# Minibinder design against a YheU family protein

Target, a YheU family protein from a Bdellovibrionales bacterium, possibly a single domain: MLAITNGNKKDEEYLEIPRARISSPALSSLIEEFILREGTDYGHTETSLEEKKRVVYKQLDSGRVKIVYSLTTQNTTLILSEDLARL

Starting binder, 94 residues: SEEEVEELAKILRAEIKELIGKLKKGKVDPKKELKELQAEVAIAFLSRGLFNRESQEKIKEIFDEILEELADPDVDFDDVEEKFEKIIEIYKNN

Modelled complex:
Amino acid sequence: MLAITNGNKKDEEYLEIPRARISSPALSSLIEEFILREGTDYGHTETSLEEKKRVVYKQLDSGRVKIVYSLTTQNTTLILSEDLARL
Amino acid sequence: SEEEVEELAKILRAEIKELIGKLKKGKVDPKKELKELQAEVAIAFLSRGLFNRESQEKIKEIFDEILEELADPDVDFDDVEEKFEKIIEIYKNN
């Protein structure tokens, strides 16, 4: 179910997008963008892109990473669940 | 599938027609209504093949053009409708 989260008074509103609504190629592309943006979060410069993607897929499975649409920026992205809670 | 794409295109067109009716009456906030529709379109794109930032940017530009047109009290709703159809075509061709 889509949920709207308002992290502060004037800023981000998000809709969470269930993974089942997203095609596999689209999800792979979103994950690659997330890895580029969050490169230091996984700690290892020698880890292959495919290994990093596998970690993100597991984080999606566990709910640590969410797929969201920002109503404010009108963009789809991945976000850490802890960052979504701060918003 | 092509059937799923056509079915969602039909749903979007019906929603757009209803929205245009509301906008003609002037009782709704165009910015709020367009934001909601844009979210729906973006999510629909995620169910199609490859994710394509260029198409998303083009769609964003068209939504911005529509919002600007709606700010004019003499807006031509035939032009607005044509722009919405461009968005549907981008969706269908993705």

The site spanned the target's strands (Y69, Q74, T76), loops (I17, I22, S23) and helical residues (A26, L30, E33). Binder helix 2 lay against target Y69, I17 and I22, the following loop reached target S23 through E33, and helix 3 met target E33, Q74 and T76. All structures and binding effects described here were computed, not measured. Edits always refer to the binder.

Mutant 1. K35H+G49L+F51Y changed a helix 2 lysine that grazed target L71, a loop glycine whose backbone hydrogen-bonded to target S23, and a loop phenylalanine resting on target A26, S29, L30 and E33. The predicted effect was strongly negative, and no reliable pose emerged. The loop may need glycine's backbone freedom, although any of the edits could have been responsible.

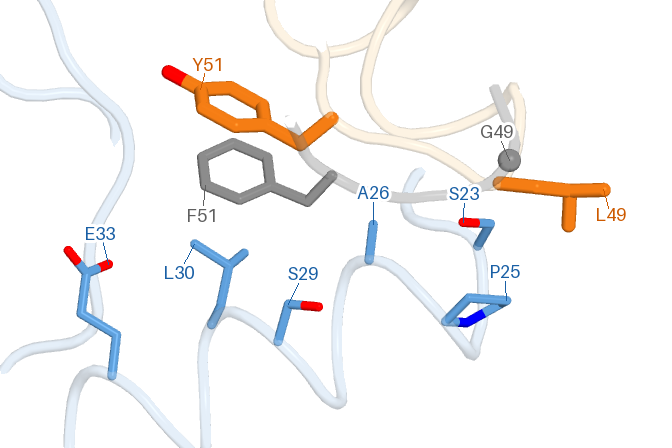
F51Y and G49L near target S23, A26, L30 and E33, with old side chains gray, new ones orange and target residues blue. Dashes in these pictures mark polar contacts in a single prediction; the text goes by what most predictions agree on, which may be fewer bonds.

Mutant 2. D64N replaced a helix 3 aspartate with no stable target contact. Predicted binding was stronger, and this became the running best. N64 hydrogen-bonded to target Q74, probably helped by an amide's ability to donate as well as accept. Binder Q38 shifted from target Q74 to Y69, and binder E40 formed a salt bridge with target R21.

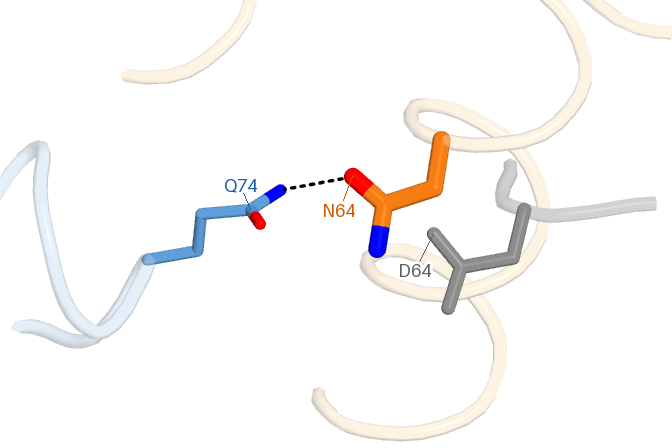
D64N beside target Q74.

Mutant 3. K35R+Q38G+Q56E altered helix 2 residues lying against target L71 and Y69, respectively, and a helix 3 glutamine that brushed target N75. The mutant was a poorer predicted binder. R35 paired with target E13 and E56 hydrogen-bonded to target N75 and T76, but G38 hardly reached target Y69. Losing that packing may have outweighed the polar gains.

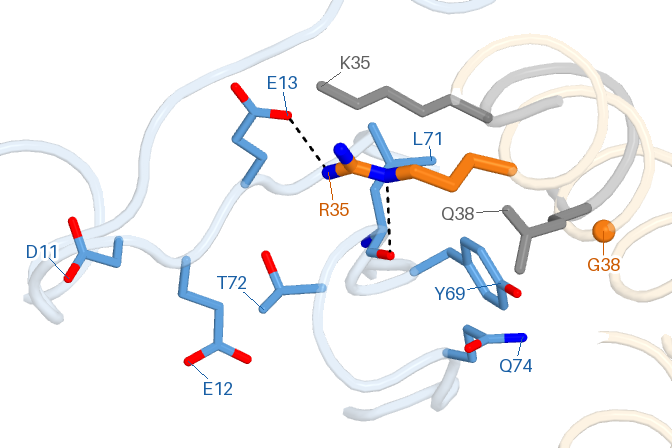
K35R and Q38G near target E13, Y69, L71 and Q74.

Mutant 4. K35R+Q38G repeated the edits facing target L71 and Y69 while leaving binder Q56 alone. It was predicted to destabilize the complex, so Q56E was not needed for a loss. R35 again bridged to target E13, while binder E40 lost target R21. Glycine was the likelier cause, since it removes packing and favors helices poorly.

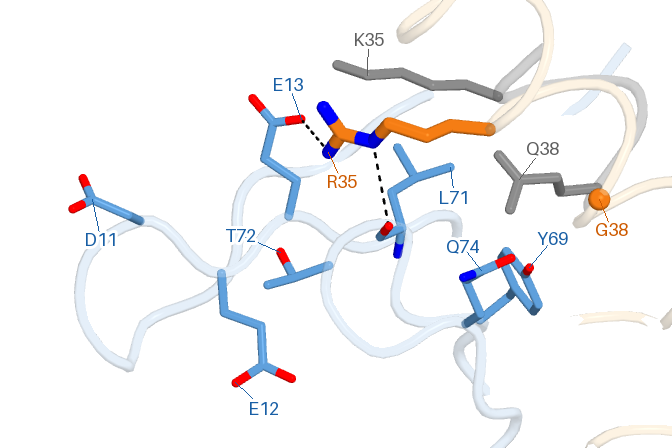
K35R and Q38G with target E13, Y69 and L71.

Mutant 5. L46F+K60D changed a helix 2 leucine nestled against target I22, A26 and T76, and a helix 3 lysine that lay along target Q74 and hydrogen-bonded to the target T73 backbone. Predicted binding was much weaker, with no dependable pose. Aspartate cannot donate lysine's hydrogen bond, and phenylalanine may have crowded its site; the two effects were not separated.

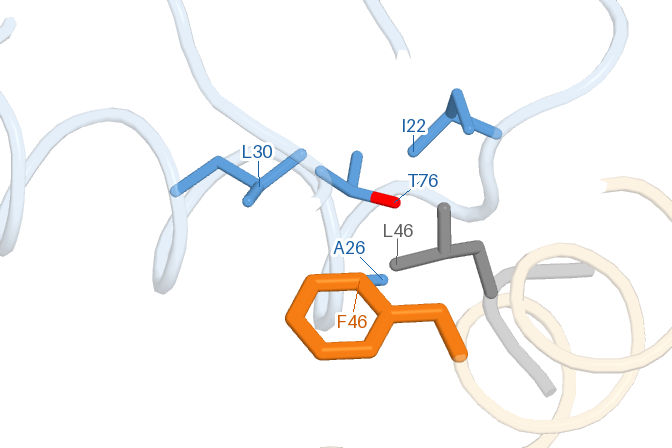
L46F among target I22, A26, L30 and T76.

Mutant 6. K32R+A39Y+F51H involved a helix 2 lysine without steady contacts, a helix 2 alanine against target Y69, and the loop phenylalanine, then touching target S29 and E33. The predicted effect was positive, and all three edits were carried forward. Y39 reached target L15 and E16 and hydrogen-bonded to the E16 backbone. H51 lay against target A26, S29 and L30 and hydrogen-bonded to E33, while R32 stayed unengaged. Either ring could have helped by combining packing with a polar bond.

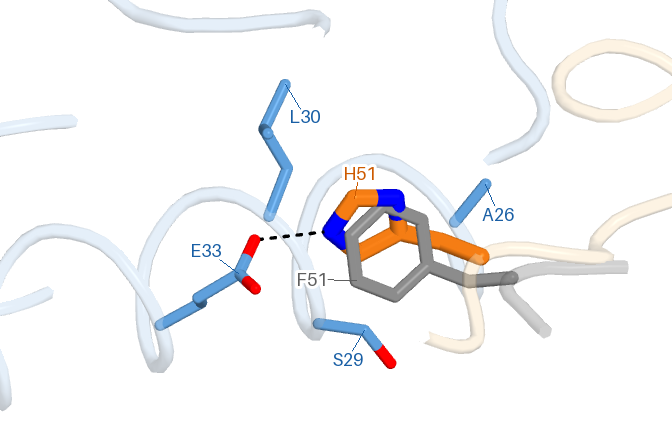
F51H near target A26, S29, L30 and E33.

Mutant 7. I43T+H51F changed a helix 2 isoleucine touching target I17 and R21, and reverted the histidine bonded to target E33. Predicted binding was essentially unchanged, and the running best stayed. T43 kept only target R21, and F51 only target A26 and L30. The lost contacts appeared dispensable, unless the edits offset each other.

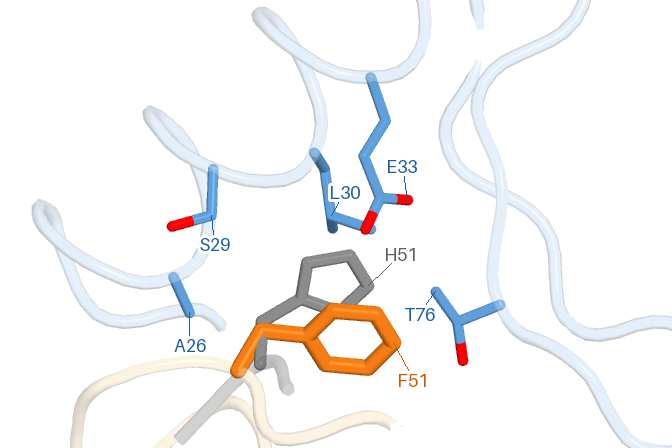
H51F near target A26, L30 and E33.

Mutant 8. S47W enlarged a helix 2 serine that skimmed target R21 and S23. The edit was predicted to destabilize the complex. W47 settled against target R21 and no other contact was lost, so the contacts did not explain the result.

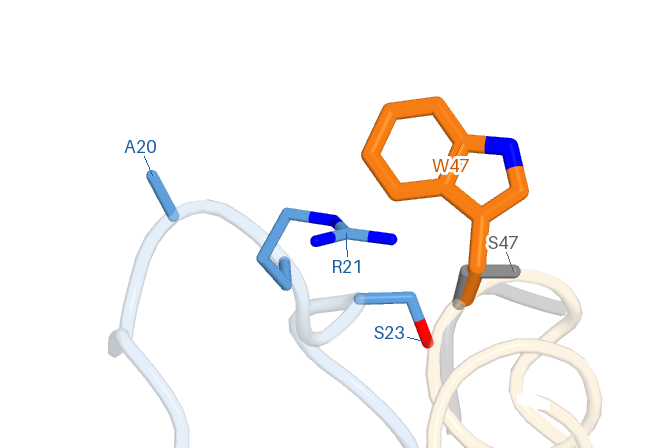
S47W near target A20, R21 and S23.

Mutant 9. A42R+R53Q+K60L replaced a helix 2 alanine against target Y69, a helix 3 arginine just reaching target E33, and the lysine bonded to target T73. This was a far poorer predicted binder. R42 hydrogen-bonded to target T76 and Q53 touched target E33, but L60 kept only the packing on target Q74. Binder Q38 lost target Y69 and Q74, and binder K35 its salt bridge to target E13. Bulk at position 42 may have displaced helix 2, and the missing lysine bond may also have mattered.

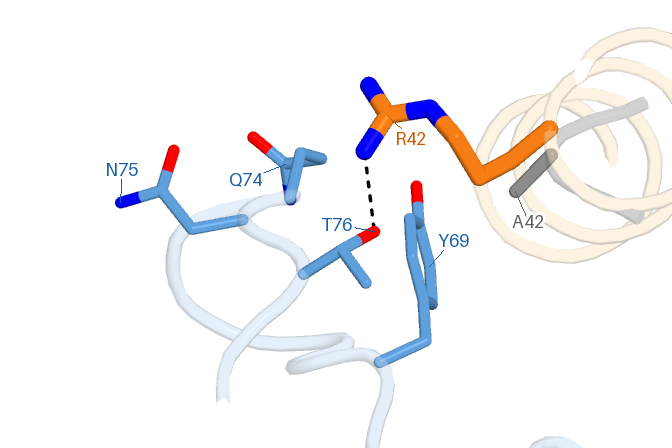
A42R near target Y69, Q74, N75 and T76.

Mutant 10. K60R+F63V changed two helix 3 residues: the lysine at target T73 and Q74, and a phenylalanine at the edge of Q74. The predicted effect was sharply negative. R60 preserved lysine's contacts and added a hydrogen bond to target N75, yet binder N64 lost target Q74 and binder Q38 lost target Y69. Arginine may have disturbed its neighbors, or the smaller valine may have loosened the binder's own packing.

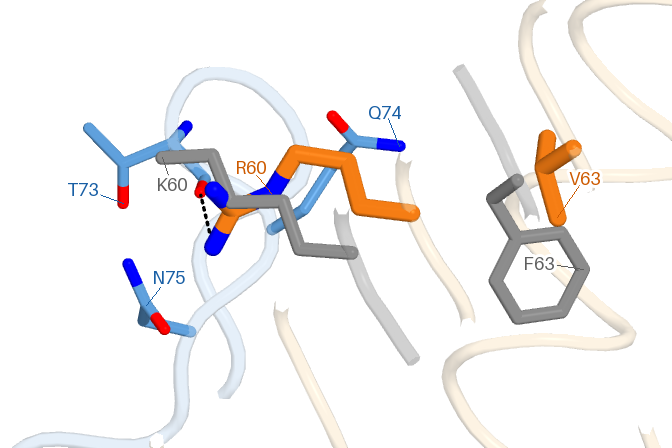
K60R and F63V near target T73, Q74 and N75.

Mutant 11. Q38D+R48E+G49I altered the glutamine contacting target Y69 and Q74, a helix 2 arginine that grazed target S23, and the loop glycine. Predicted binding became far weaker, and the binder could not be placed with confidence. As in mutant 1, a bulky residue at position 49 may have strained the loop, though shortening Q38 was also a plausible cause.

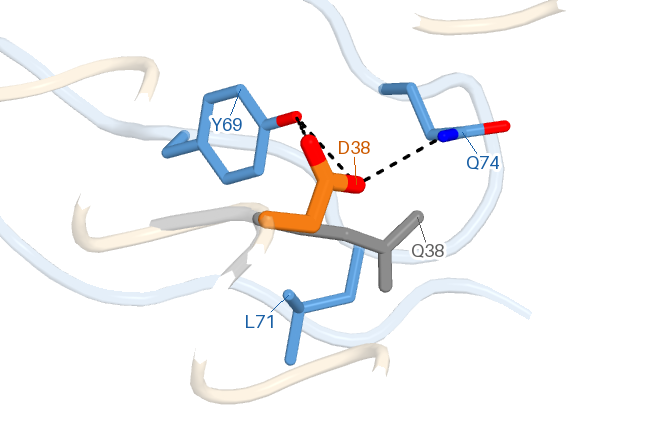
Q38D near target Y69, L71 and Q74.

Mutant 12. I43P+H51F changed the isoleucine on target I17 and R21 and the histidine bonded to target E33. The pair was predicted to destabilize the complex severely, leaving no credible pose. Because H51F had been tolerated in mutant 7, proline was the probable cause: it lacks the backbone NH needed within helix 2.

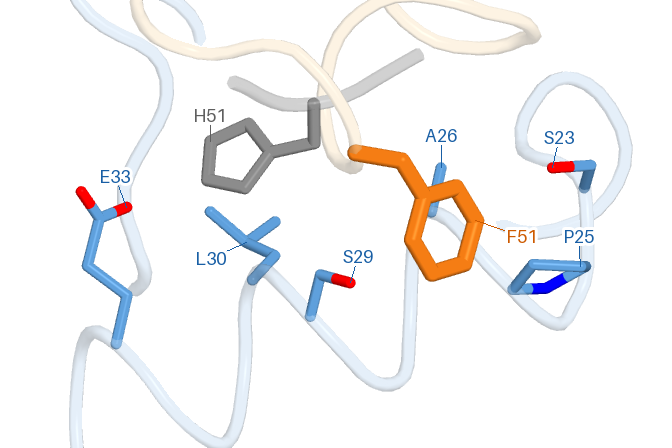
H51F, overlaid on the earlier design's pose, near target S23, A26, L30 and E33.

Mutant 13. S47Y+K60T replaced the serine beside target R21 and S23 and the lysine at target T73 and Q74. The predicted effect was large and negative, with no trustworthy pose. Threonine was probably too short to reach target T73, and a ring at position 47 had already fared poorly alone.

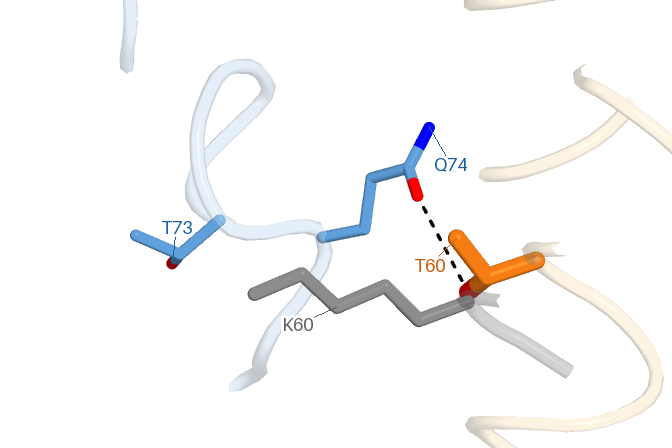
K60T near target T73 and Q74.

Mutant 14. A42T+K60L changed the alanine against target Y69 and the lysine bonded to the target T73 backbone. The result was a much poorer predicted binder. T42 and L60 still touched target Y69 and Q74, respectively, but the T73 bond was gone. Binder K35, Q38 and Y39 also lost contacts with target E13, Y69 and E16, in that order. This resembled mutant 9, which also paired K60L with a larger residue 42, so neither edit was isolated.

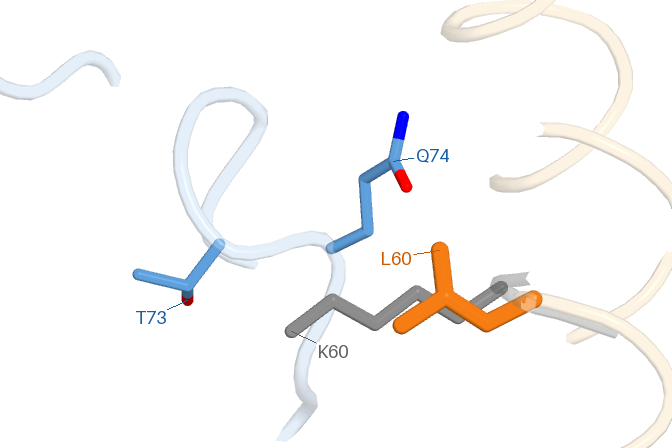
K60L near target T73 and Q74.

Mutant 15. K35A+I43V+L46F altered three helix 2 residues: the lysine then paired with target E13, the isoleucine on target I17 and R21, and the leucine on target I22 and T76. Predicted binding was markedly weaker. A35 lost the salt bridge, V43 kept both partners, and F46 added target A26 and L30 while binder H51 lost A26. The missing charge or crowding by phenylalanine could have explained the drop.

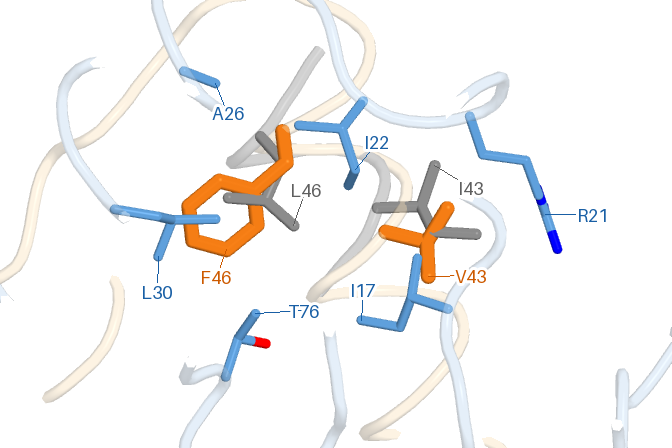
L46F and I43V near target I17, R21, I22, A26, L30 and T76.

Mutant 16. L46N+S47D+K60N changed the leucine on target I22 and T76, the serine near target R21 and S23, and the lysine reaching target T73. The combination was predicted to destabilize the complex greatly, and its pose was unresolved. Asparagine probably suited neither the hydrophobic patch at position 46 nor the long reach from position 60.

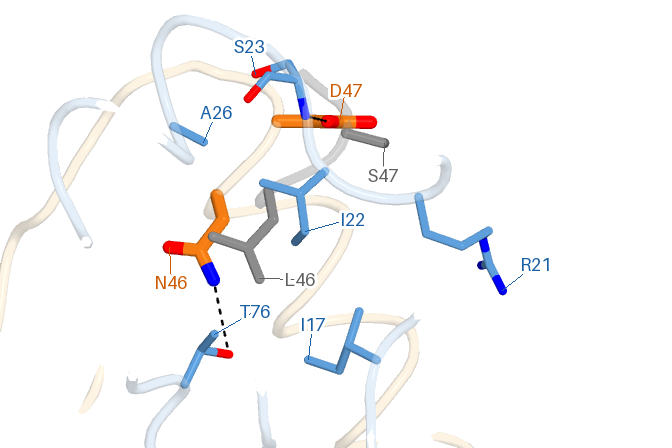
L46N and S47D near target R21, I22, S23, A26 and T76.

Mutant 17. I43H replaced only the isoleucine lying against target I17 and R21. The predicted effect was strongly negative. H43 kept target R21 but lost I17. Threonine had lost the same contact without an evident cost in mutant 7, so the ring's size or shape seemed the likelier problem.

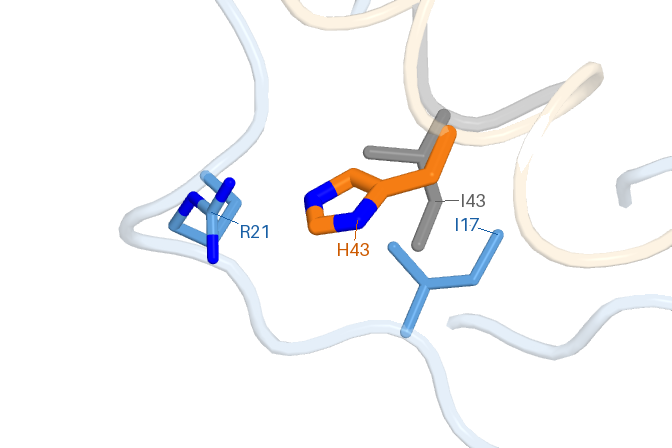
I43H beside target I17 and R21.

Mutant 18. K35R+K92L changed the lysine contacting target E13 and L71 and a helix 4 lysine with no lasting target contact. This was a better predicted binder and became the running best. R35 kept the salt bridge to target E13 and the packing on L71, L92 remained unengaged, and binder E40 regained target R21. Arginine may have suited E13 better, though an indirect effect of L92 was possible. The result added to the suspicion that Q38G had caused the losses in mutants 3 and 4.

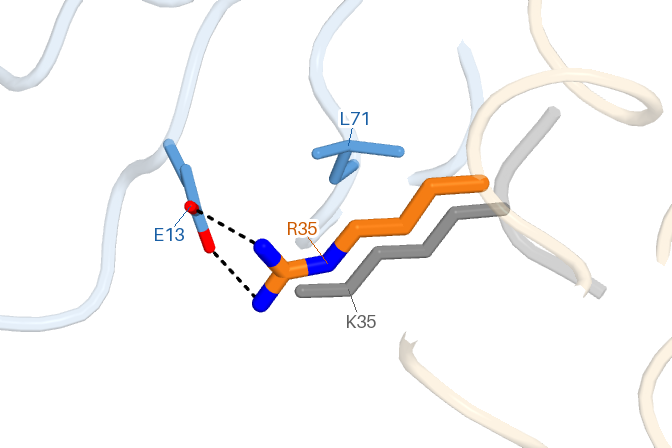
K35R beside target E13 and L71.

Mutant 19. I43V+R48Q+Q56E changed the isoleucine on target I17 and R21, the arginine skimming target S23, and the glutamine skimming target N75. The edits were predicted to stabilize the complex and were kept. V43 retained both partners, Q48 had no steady contact, and E56 lay against target N75 and hydrogen-bonded to the T76 backbone. Binder R53 gained a salt bridge to target E33 and its own bond to the T76 backbone, while binder H51 lost target S29 and L30. The helix 3 network may have supplied the gain, but no edit was tested alone.

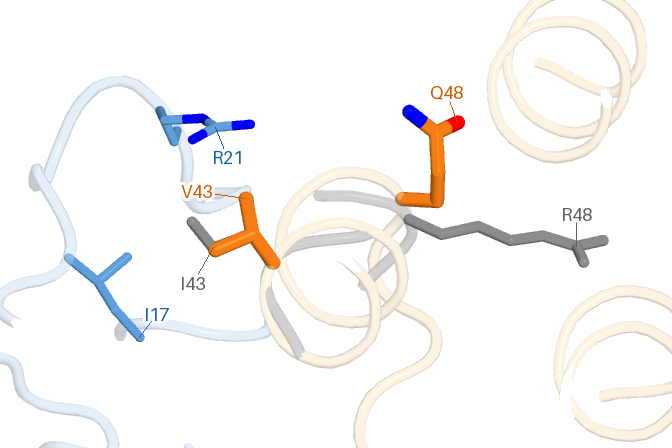
I43V and R48Q near target I17 and R21.

Mutant 19 was the best design overall, a far better predicted binder than the start, with a confidently modelled interface. It carried K32R+K35R+A39Y+I43V+R48Q+F51H+Q56E+D64N+K92L.

Final sequence: SEEEVEELAKILRAEIKELIGKLKKGKVDPKRELRELQYEVAVAFLSQGLHNRESEEKIKEIFNEILEELADPDVDFDDVEEKFEKIIEIYLNN

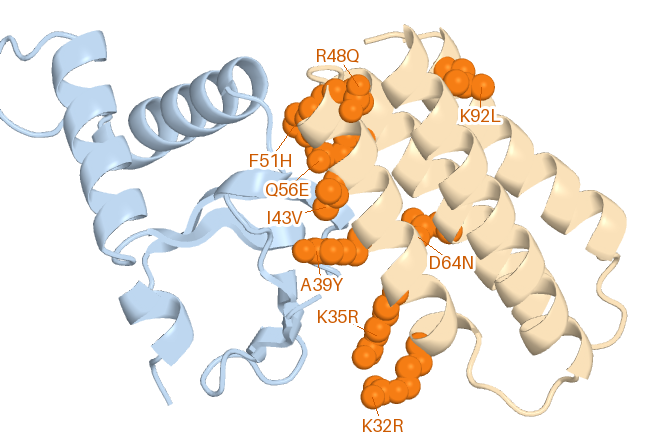
The final complex, with the target pale blue, the binder pale orange and side chains that differ from the start as orange spheres.

On binder helix 2, the predictions favored compact side chains at the center: alanine at 42 against target Y69, valine or isoleucine at 43 against target I17 and R21, and leucine at 46 against target I22 and T76, with its backbone bonded to target S23. Around these, the preferred design had arginine at 35 for target E13, glutamine at 38 for target Y69 and Q74, tyrosine at 39 along target L15 to I17, and glutamate at 40 for target R21.

On helix 3, the predictions favored polar partners: binder R53 for target E33, E56 for target N75 and T76, K60 for the target T73 backbone, and N64 for target Q74. Binder position 51 accepted histidine or phenylalanine.

The predictions argued against histidine or proline at binder position 43 and large rings at 47. Designs that shortened Q38, enlarged A42, or replaced L46, G49 or K60 also consistently had weaker predicted binding, although those edits always came with others.